Substitutions in a minibinder directed at a Carboxylicivirga FMN-binding domain-containing protein

Target sequence: MRKILVIGAVLLFAYSAFCQDEIKYRHKSIFKELKKVAQIENPVFNEINIPDSMNSQGYFQGKFFSVADKTGPGKVYLYIGRVNSCRAGGCSAPLSLSEDIGPEYFDYFIILDSTCTIRGIRVFNYQATHGQGVTARGWLKQFVGFNGSYKLEAGKNIDSISGATVSVLGIISDIRQKTKMLKQVIQ

Starting binder sequence: QDRELERFQENFLRRMRRNRMSREQAIDELERDFIRFLQERGSGGDEYEFNALLRMLRYVNRYARQ

In silico complex, binder last:
């Protein structure tokens, strides 16, 4: 009886620890942007599988899709993922030792054409204490036209934002990686 | 090995301790100095460099003056 109650209590704590916000792969901003930049009104999402050999790091939080229009000719690629924006440095490490510094992140997506060129980008679900400047549409427009043919450089061709270094570098790093991965998969 | 990045890390952490930087001061200076470091070497911040920044922030949060 006591052993069963102790095991039950431990399992309840474990289940509570797994209740995290999931990436909203159907967020309304995704549909709005698909309509705006790709004229896709009735999207059909087909997930693109990433080979295990390409994901050797094991920390990949996101999904690739090919997106077609059910009622029209539009077709694009879409990546939706999470970026670590933890300025406190303790979001994924036991050194923080505190629930007060919970995970800091934001979710974003990029819409890419058949040449893997970014046509649209939005940040959604911003869950960090600093760096909200990366949610600005005018700032995000700097990524439109990127296809991996040049370096994205904070403070040079992508504006740095005071107090937002983690979020700026985080999204730059992730965009470079994900555009490279997509190119490899669709070739 | 990225010896320039290792040297940057060592120099920053030494300066943080020498100057007895508060946690907030160290985070602000690290963010500023890391962007400058990337600019000077012509890097846009790849995944390895970004993860290095996150590890340094972890160290700062643990060992900076509270």
């Amino acid at each position: 009886m006591r052993k069963i109650l102790v095991i039950g209590a431990v399992l309840l704590f474990a289940y509570s620890a797994f209740c995290q916000d999931e990436i909203k792969y159907r967020h309304k901003s995704i549909f709005k942007e698909l309509k705006k930049v790709a004229q896709i009104e009735n999207p059909v999402f087909n997930e693109i599988n990433i080979p295990d050999s390409m994901n050797s790091q094991g920390y990949f939080q996101g999904k690739f899709f090919s997106v077609a229009d059910k009622t029209g000719p539009g077709k694009v690629y879409l990546y939706i993922g999470r970026v670590n924006s933890c300025r406190a440095g303790g979001c994924s490490a036991p050194l923080s030792l505190s629930e007060d510094i919970g995970p800091e992140y934001f979710d974003y997506f990029i819409i890419l054409d058949s040449t893997c060129t970014i046509r649209g980008i939005r940040v959604f679900n911003y869950q960090a204490t600093h760096g909200q400047g990366v949610t600005a549409r005018g700032w995000l427009k700097q990524f439109v036209g990127f296809n991996g043919s040049y370096k994205l450089e904070a403070g040079k061709n992508i504006d740095s934002i005071s107090g937002a270094t983690v979020s700026v570098l985080g999204i730059i790093s992730d965009i470079r990686q994900k555009t490279k991965m997509l190119k490899q998969v669709i070739q | 090995q990225d010896r320039e990045l290792e040297r940057f890390q060592e120099n920053f952490l030494r300066r943080m301790r020498r100057n007895r930087m508060s946690r907030e001061q160290a985070i602000d200076e690290l963010e500023r100095d890391f962007i400058r470091f990337l600019q000077e070497r012509g890097s846009g911040g790849d995944e390895y460099e970004f993860n290095a920044l996150l590890r340094m922030l972890r160290y700062v949060n643990r060992y900076a003056r509270q």

The 66-residue binder was modelled against an FMN-binding domain-containing protein from Carboxylicivirga, at a site that included the target loop around Arg87 and the target helix bearing Thr165, Val166, Leu169 and Gln177. The binder's second and third helices lay across this surface, and the loop connecting them approached target residues Lys151 to Ala154. All structures and effects on binding described here came from computation, and none was measured. Each variant was compared with the parent sequence, meaning the best design at that point.

L57A, in the binder's third helix, was predicted to be very harmful. Leu57 had rested against target Arg87, and with alanine the binder could not be placed reliably. Leucine can cover the hydrocarbon portion of an arginine side chain, which a methyl group was probably too short to do.

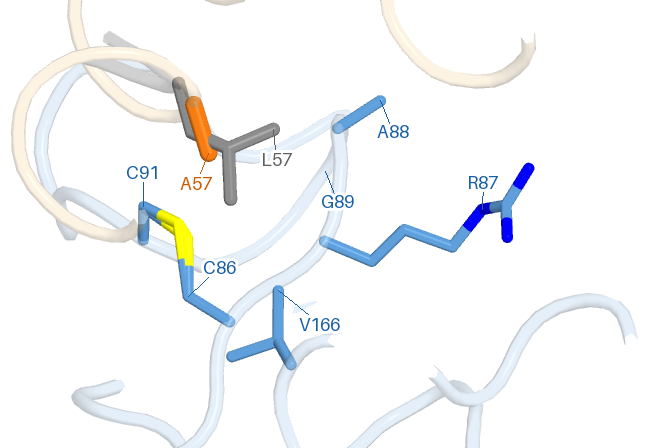
L57A, with the old side chain in gray, the new one in orange and target residues including Arg87 and Val166 in blue. Only one of the repeated predictions is pictured each time, with dashes for its possible hydrogen bonds; the text follows the consensus of the predictions, so the two can differ.

E31Y, in the second helix, was expected to reduce affinity greatly. Binder Glu31 had formed a salt bridge with target Arg87 while lying against both that residue and target Thr165. The variant gave no dependable binding geometry, possibly because tyrosine both removed the charge and added a bulky ring.

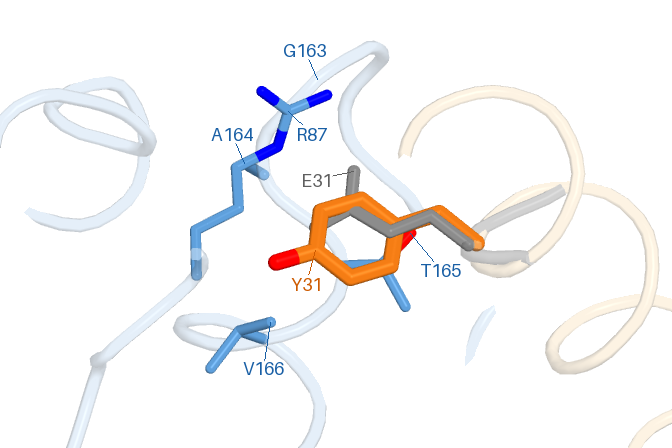
E31Y overlaid on the earlier design's pose, with target Arg87, Thr165 and Val166.

For G44W, in the binder's connecting loop, the predicted effect was negative. Gly44 had only grazed the target, near Leu152, Ala154, Ile172 and Arg176, and the variant's position on the target was uncertain. The space around this glycine may have been too tight for an indole ring.

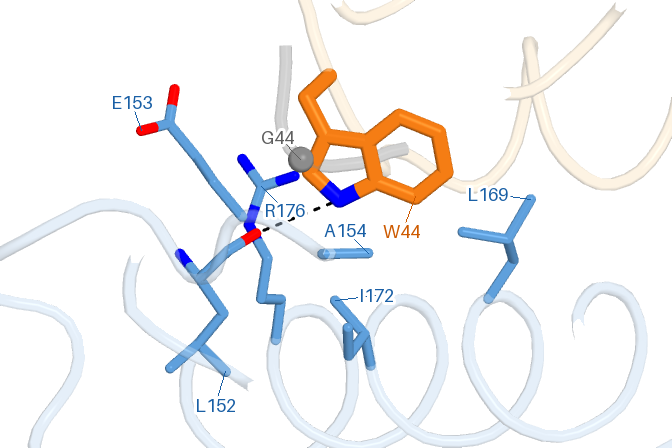
G44W among target residues including Leu152, Ala154, Ile172 and Arg176.

The E31G variant was expected to be a weaker binder. Glycine gave up the salt bridge and packing with target Arg87 and kept only a marginal contact with target Thr165. Binder Glu24 paired with Arg87 instead, but this apparently did not make up for the missing side chain.

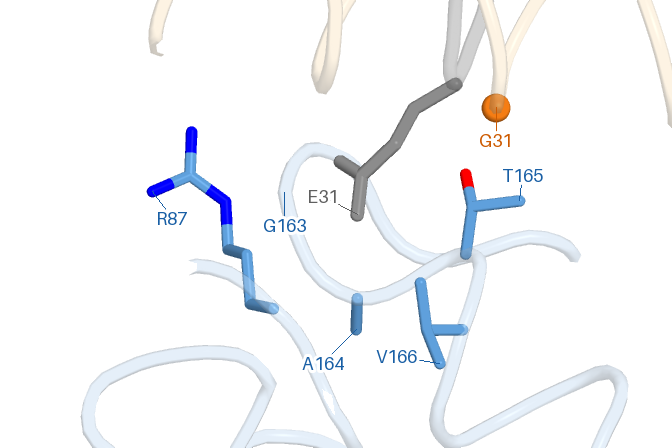
E31G beside target Arg87, Thr165 and Val166.

E31M was predicted to be harmful. Methionine resembles glutamate in length and flexibility but cannot form a salt bridge with target Arg87, and no reliable complex emerged. This suggested that reach alone was insufficient at binder position 31.

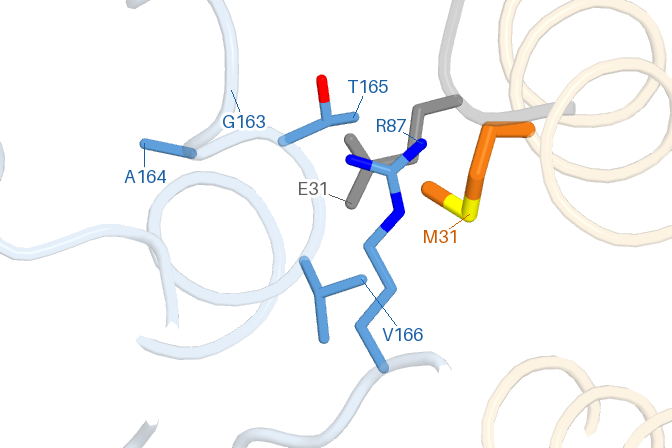
E31M with target Arg87 and the segment from Gly163 to Val166.

E31T was expected to reduce affinity. Threonine preserved packing against target Thr165 but lost the contacts with target Arg87, which again paired with binder Glu24. All four replacements for Glu31 lacked its negative charge and fared worse, pointing to the carboxylate as the useful feature.

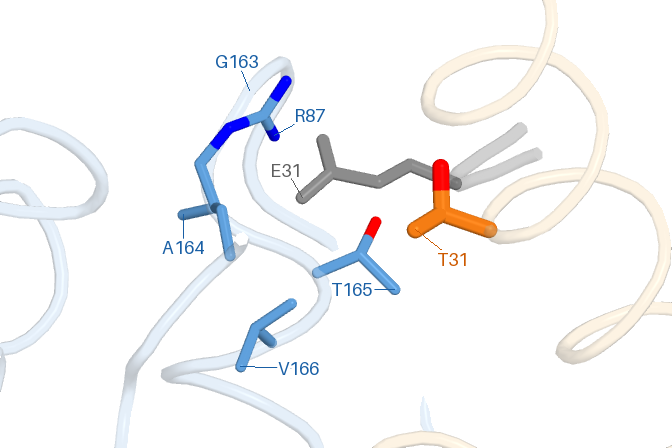
E31T near target Arg87, Thr165 and Val166.

For F50Y, in the third helix, the predicted effect was positive, and the variant became the parent sequence. Phenylalanine had contacted target Asn84, Val166, Leu169 and Gly170, whereas tyrosine lay against Leu169, Gly170 and Ser173. A ring with a polar tip may suit this partly polar surface. Binder Ile35 also moved to target Ser160, and both it and binder Leu38 left target Leu169, so the benefit could not be traced to one contact.

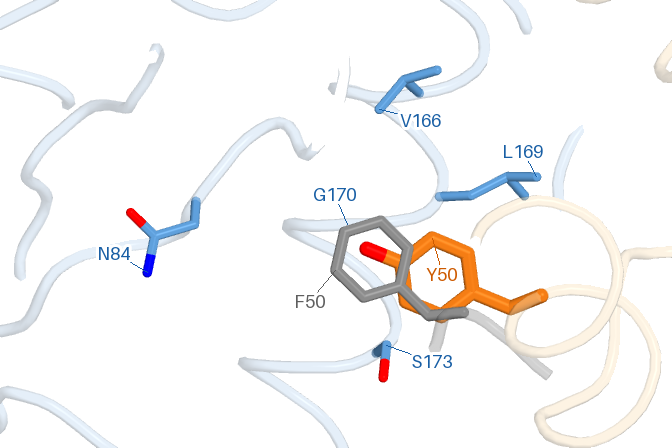
F50Y with target Asn84, Val166, Leu169, Gly170 and Ser173.

L54R, one turn along the same helix, was predicted to be very harmful. In the new parent, Leu54 sat against target Cys86 and Cys91, but the arginine variant had no convincing bound arrangement. A long, charged side chain was probably a poor match for these largely nonpolar cysteines.

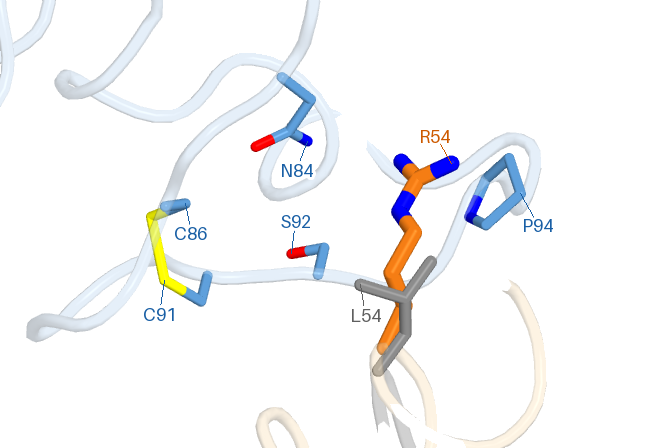
L54R beside target Asn84, Cys86 and Cys91.

The G44Q variant was expected to be a much weaker binder. Gly44 by now shared a main-chain hydrogen bond with target Ala154, and glutamine left the binder's placement unresolved. Together with the tryptophan result, this suggested that the loop needed glycine's small size or its unusual backbone freedom.

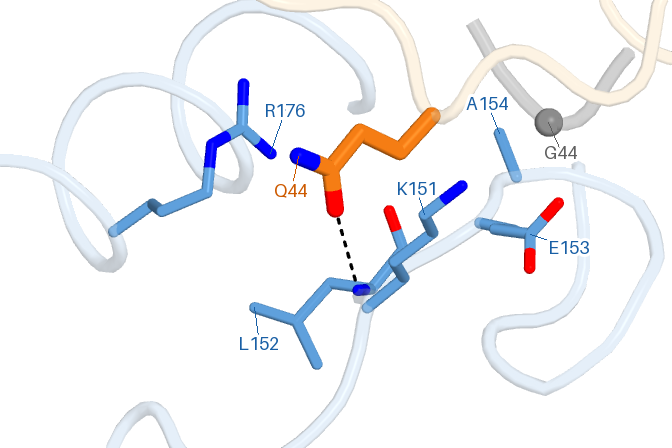
G44Q with target Lys151 to Ala154 and Arg176.

R23M, early in the second helix, had a negative predicted effect. Binder Arg23 had hydrogen-bonded to the backbone of target Arg87, whereas methionine, which has no side-chain donor, made no lasting contact. Binder Leu54 and Leu57 also lost their packing with target Cys86 and Val166, respectively, and new contacts from binder Glu31 and Asn61 did not appear to compensate.

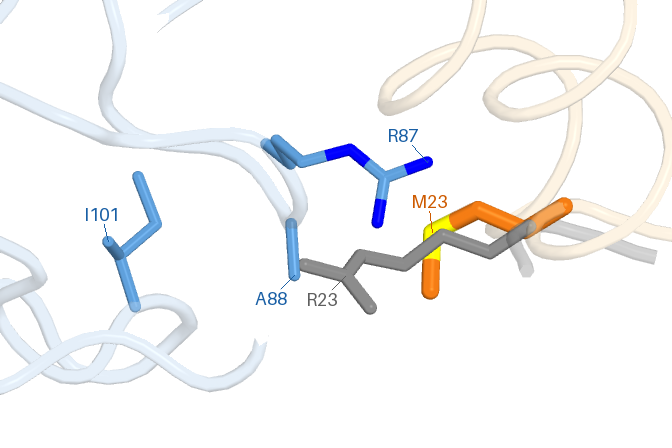
R23M near target Arg87, Ala88 and Ile101.

E24K, at the next position, was expected to reduce affinity sharply. Glu24 had formed a salt bridge with target Arg87, while lysine found no stable partner, plausibly because the two positive charges repelled. Further away, the salt bridge between binder Glu47 and target Arg176 disappeared, along with some packing by binder Leu54 and Leu57.

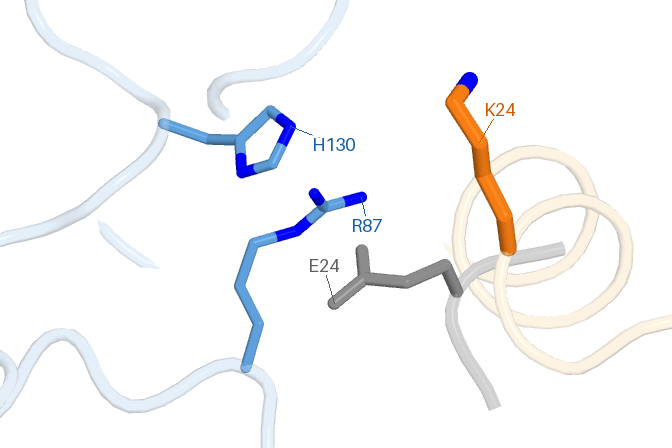
E24K with target Arg87 and His130.

E47L, near the start of the third helix, was expected to enhance affinity and was carried forward with F50Y. Glutamate had made a hydrogen bond with target Ser173 and a salt bridge with target Arg176; leucine instead nestled against target Gln57, Ser173 and Gln177. The binder shifted, returning its Ile35 to target Thr165 and Leu169 and packing its Glu31 against target Arg87. The gain may have reflected this repositioning, or the lower cost of burying an uncharged side chain.

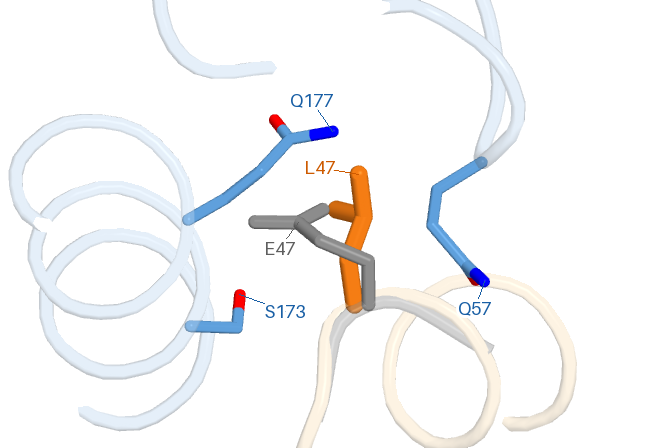
E47L with the old binder overlaid on the new pose, beside target Gln57, Ser173 and Gln177.

I35A, in the second helix, had a strongly negative predicted effect. Isoleucine had covered target Thr165 and Leu169, whereas alanine scarcely reached Thr165. Lost nonpolar packing was the likely cause, although the salt bridge from binder Asp46 to target Arg176 and a hydrogen bond from binder Tyr50 to the target Val166 backbone also broke.

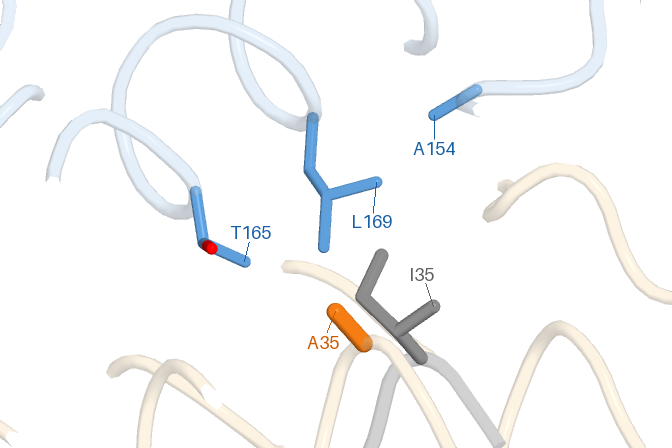
I35A with target Ala154, Thr165 and Leu169.

S43R, in the connecting loop, was predicted to be harmless but offered no clear gain and was not retained. Serine and arginine each only brushed target Glu153. The added positive charge formed no salt bridge, consistent with a position at the fringe of the interface.

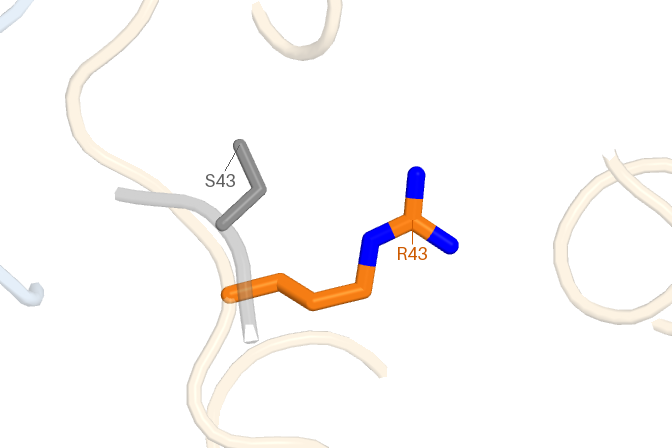
S43R, with no target residue close enough to be drawn.

G42D, in the same loop, was predicted to be helpful and joined the parent sequence. Aspartate kept the hydrogen bond from the binder backbone to target Lys151 and added a salt bridge with that lysine, which seemed to outweigh the nearby negative charge of target Glu153. New packing of binder Leu54 against target Cys86 and of binder Leu57 against target Arg87 may also have contributed.

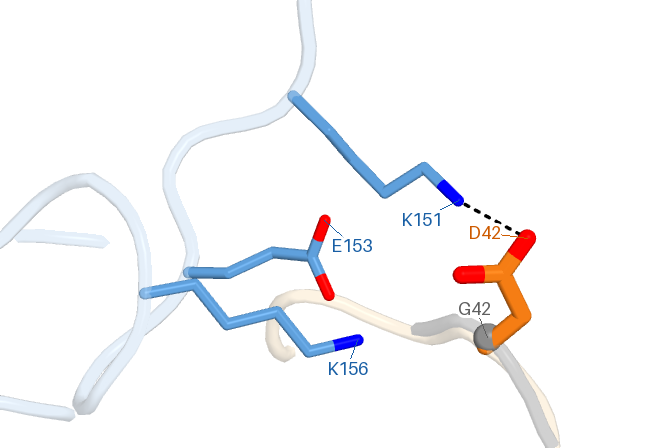
G42D beside target Lys151, Glu153 and Lys156.

For L47T, the predicted effect was neutral, and the parent kept leucine. Leu47 had contacted target Gln57 and Gln177, while threonine reached only Gln177. The Gln57 contact therefore appeared dispensable, as did a large hydrophobic side chain at this position.

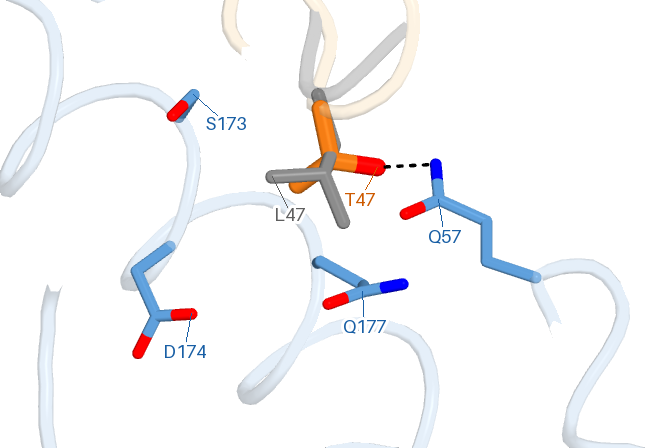
L47T with target Gln57, Ser173, Asp174 and Gln177.

The Y50N variant was expected to be a far weaker binder. In this parent, Tyr50 hydrogen-bonded to the backbone of target Asn84 and Val166 and lay across target Val166, Leu169, Gly170 and Ser173. Asparagine retained only the Leu169 contact, and the salt bridges from binder Glu24 to target Arg87 and from binder Asp42 to target Lys151 were lost. A small polar group apparently could not replace the ring's reach and surface.

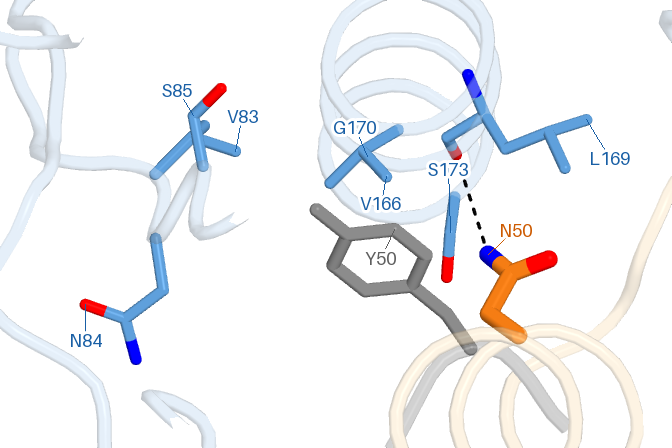
Y50N among target residues including Asn84, Val166, Leu169 and Ser173.

L47H was expected to leave affinity about the same and was not adopted. Like threonine, histidine stayed against target Gln177 and lost target Gln57. Three dissimilar side chains thus performed alike, suggesting that the earlier gain at binder position 47 owed more to removing glutamate, or to packing against Gln177, than to leucine itself.

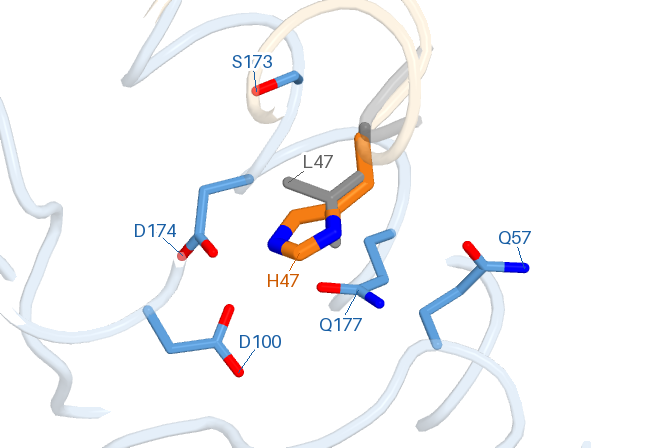
L47H near target Gln57, Ser173, Asp174 and Gln177.

The best design overall combined G42D, E47L and F50Y. It was predicted to be a much stronger binder than the starting design, and its interface was modelled with confidence.

Final binder sequence: QDRELERFQENFLRRMRRNRMSREQAIDELERDFIRFLQERDSGGDLYEYNALLRMLRYVNRYARQ

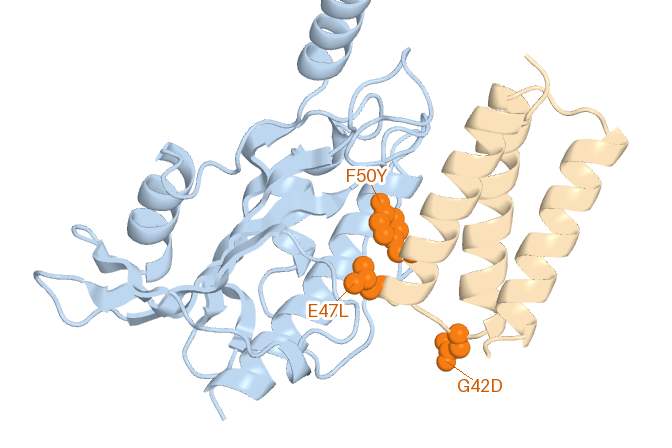
The whole final complex, with the target in pale blue, the binder in pale orange and the side chains that differ from the start as orange spheres.

Taken together, the predictions favored a binder that surrounded target Arg87 with acidic side chains. Binder Glu24, Asp28 and Glu31 all formed salt bridges with it in the final model, although Asp28 was never varied, and arginine was preferred to methionine at nearby binder position 23. The predictions also favored substantial nonpolar side chains at three binder positions: Ile35 against target Thr165 and Leu169, Leu54 against target Cys86 and Cys91, and Leu57 against target Arg87 and Val166. At binder position 50 they favored tyrosine, which could both cover the target helix and hydrogen-bond to the target backbone.

In and beside the binder's connecting loop, the preferred residues were aspartate at position 42, facing target Lys151, glycine at position 44, and leucine, threonine or histidine at position 47, against target Gln177; position 43 tolerated arginine. The changes to avoid, according to the predictions, were removing or reversing negative charge near target Arg87, shortening the binder side chains at positions 35, 50 or 57, placing arginine against the target cysteines, and adding bulk at binder position 44.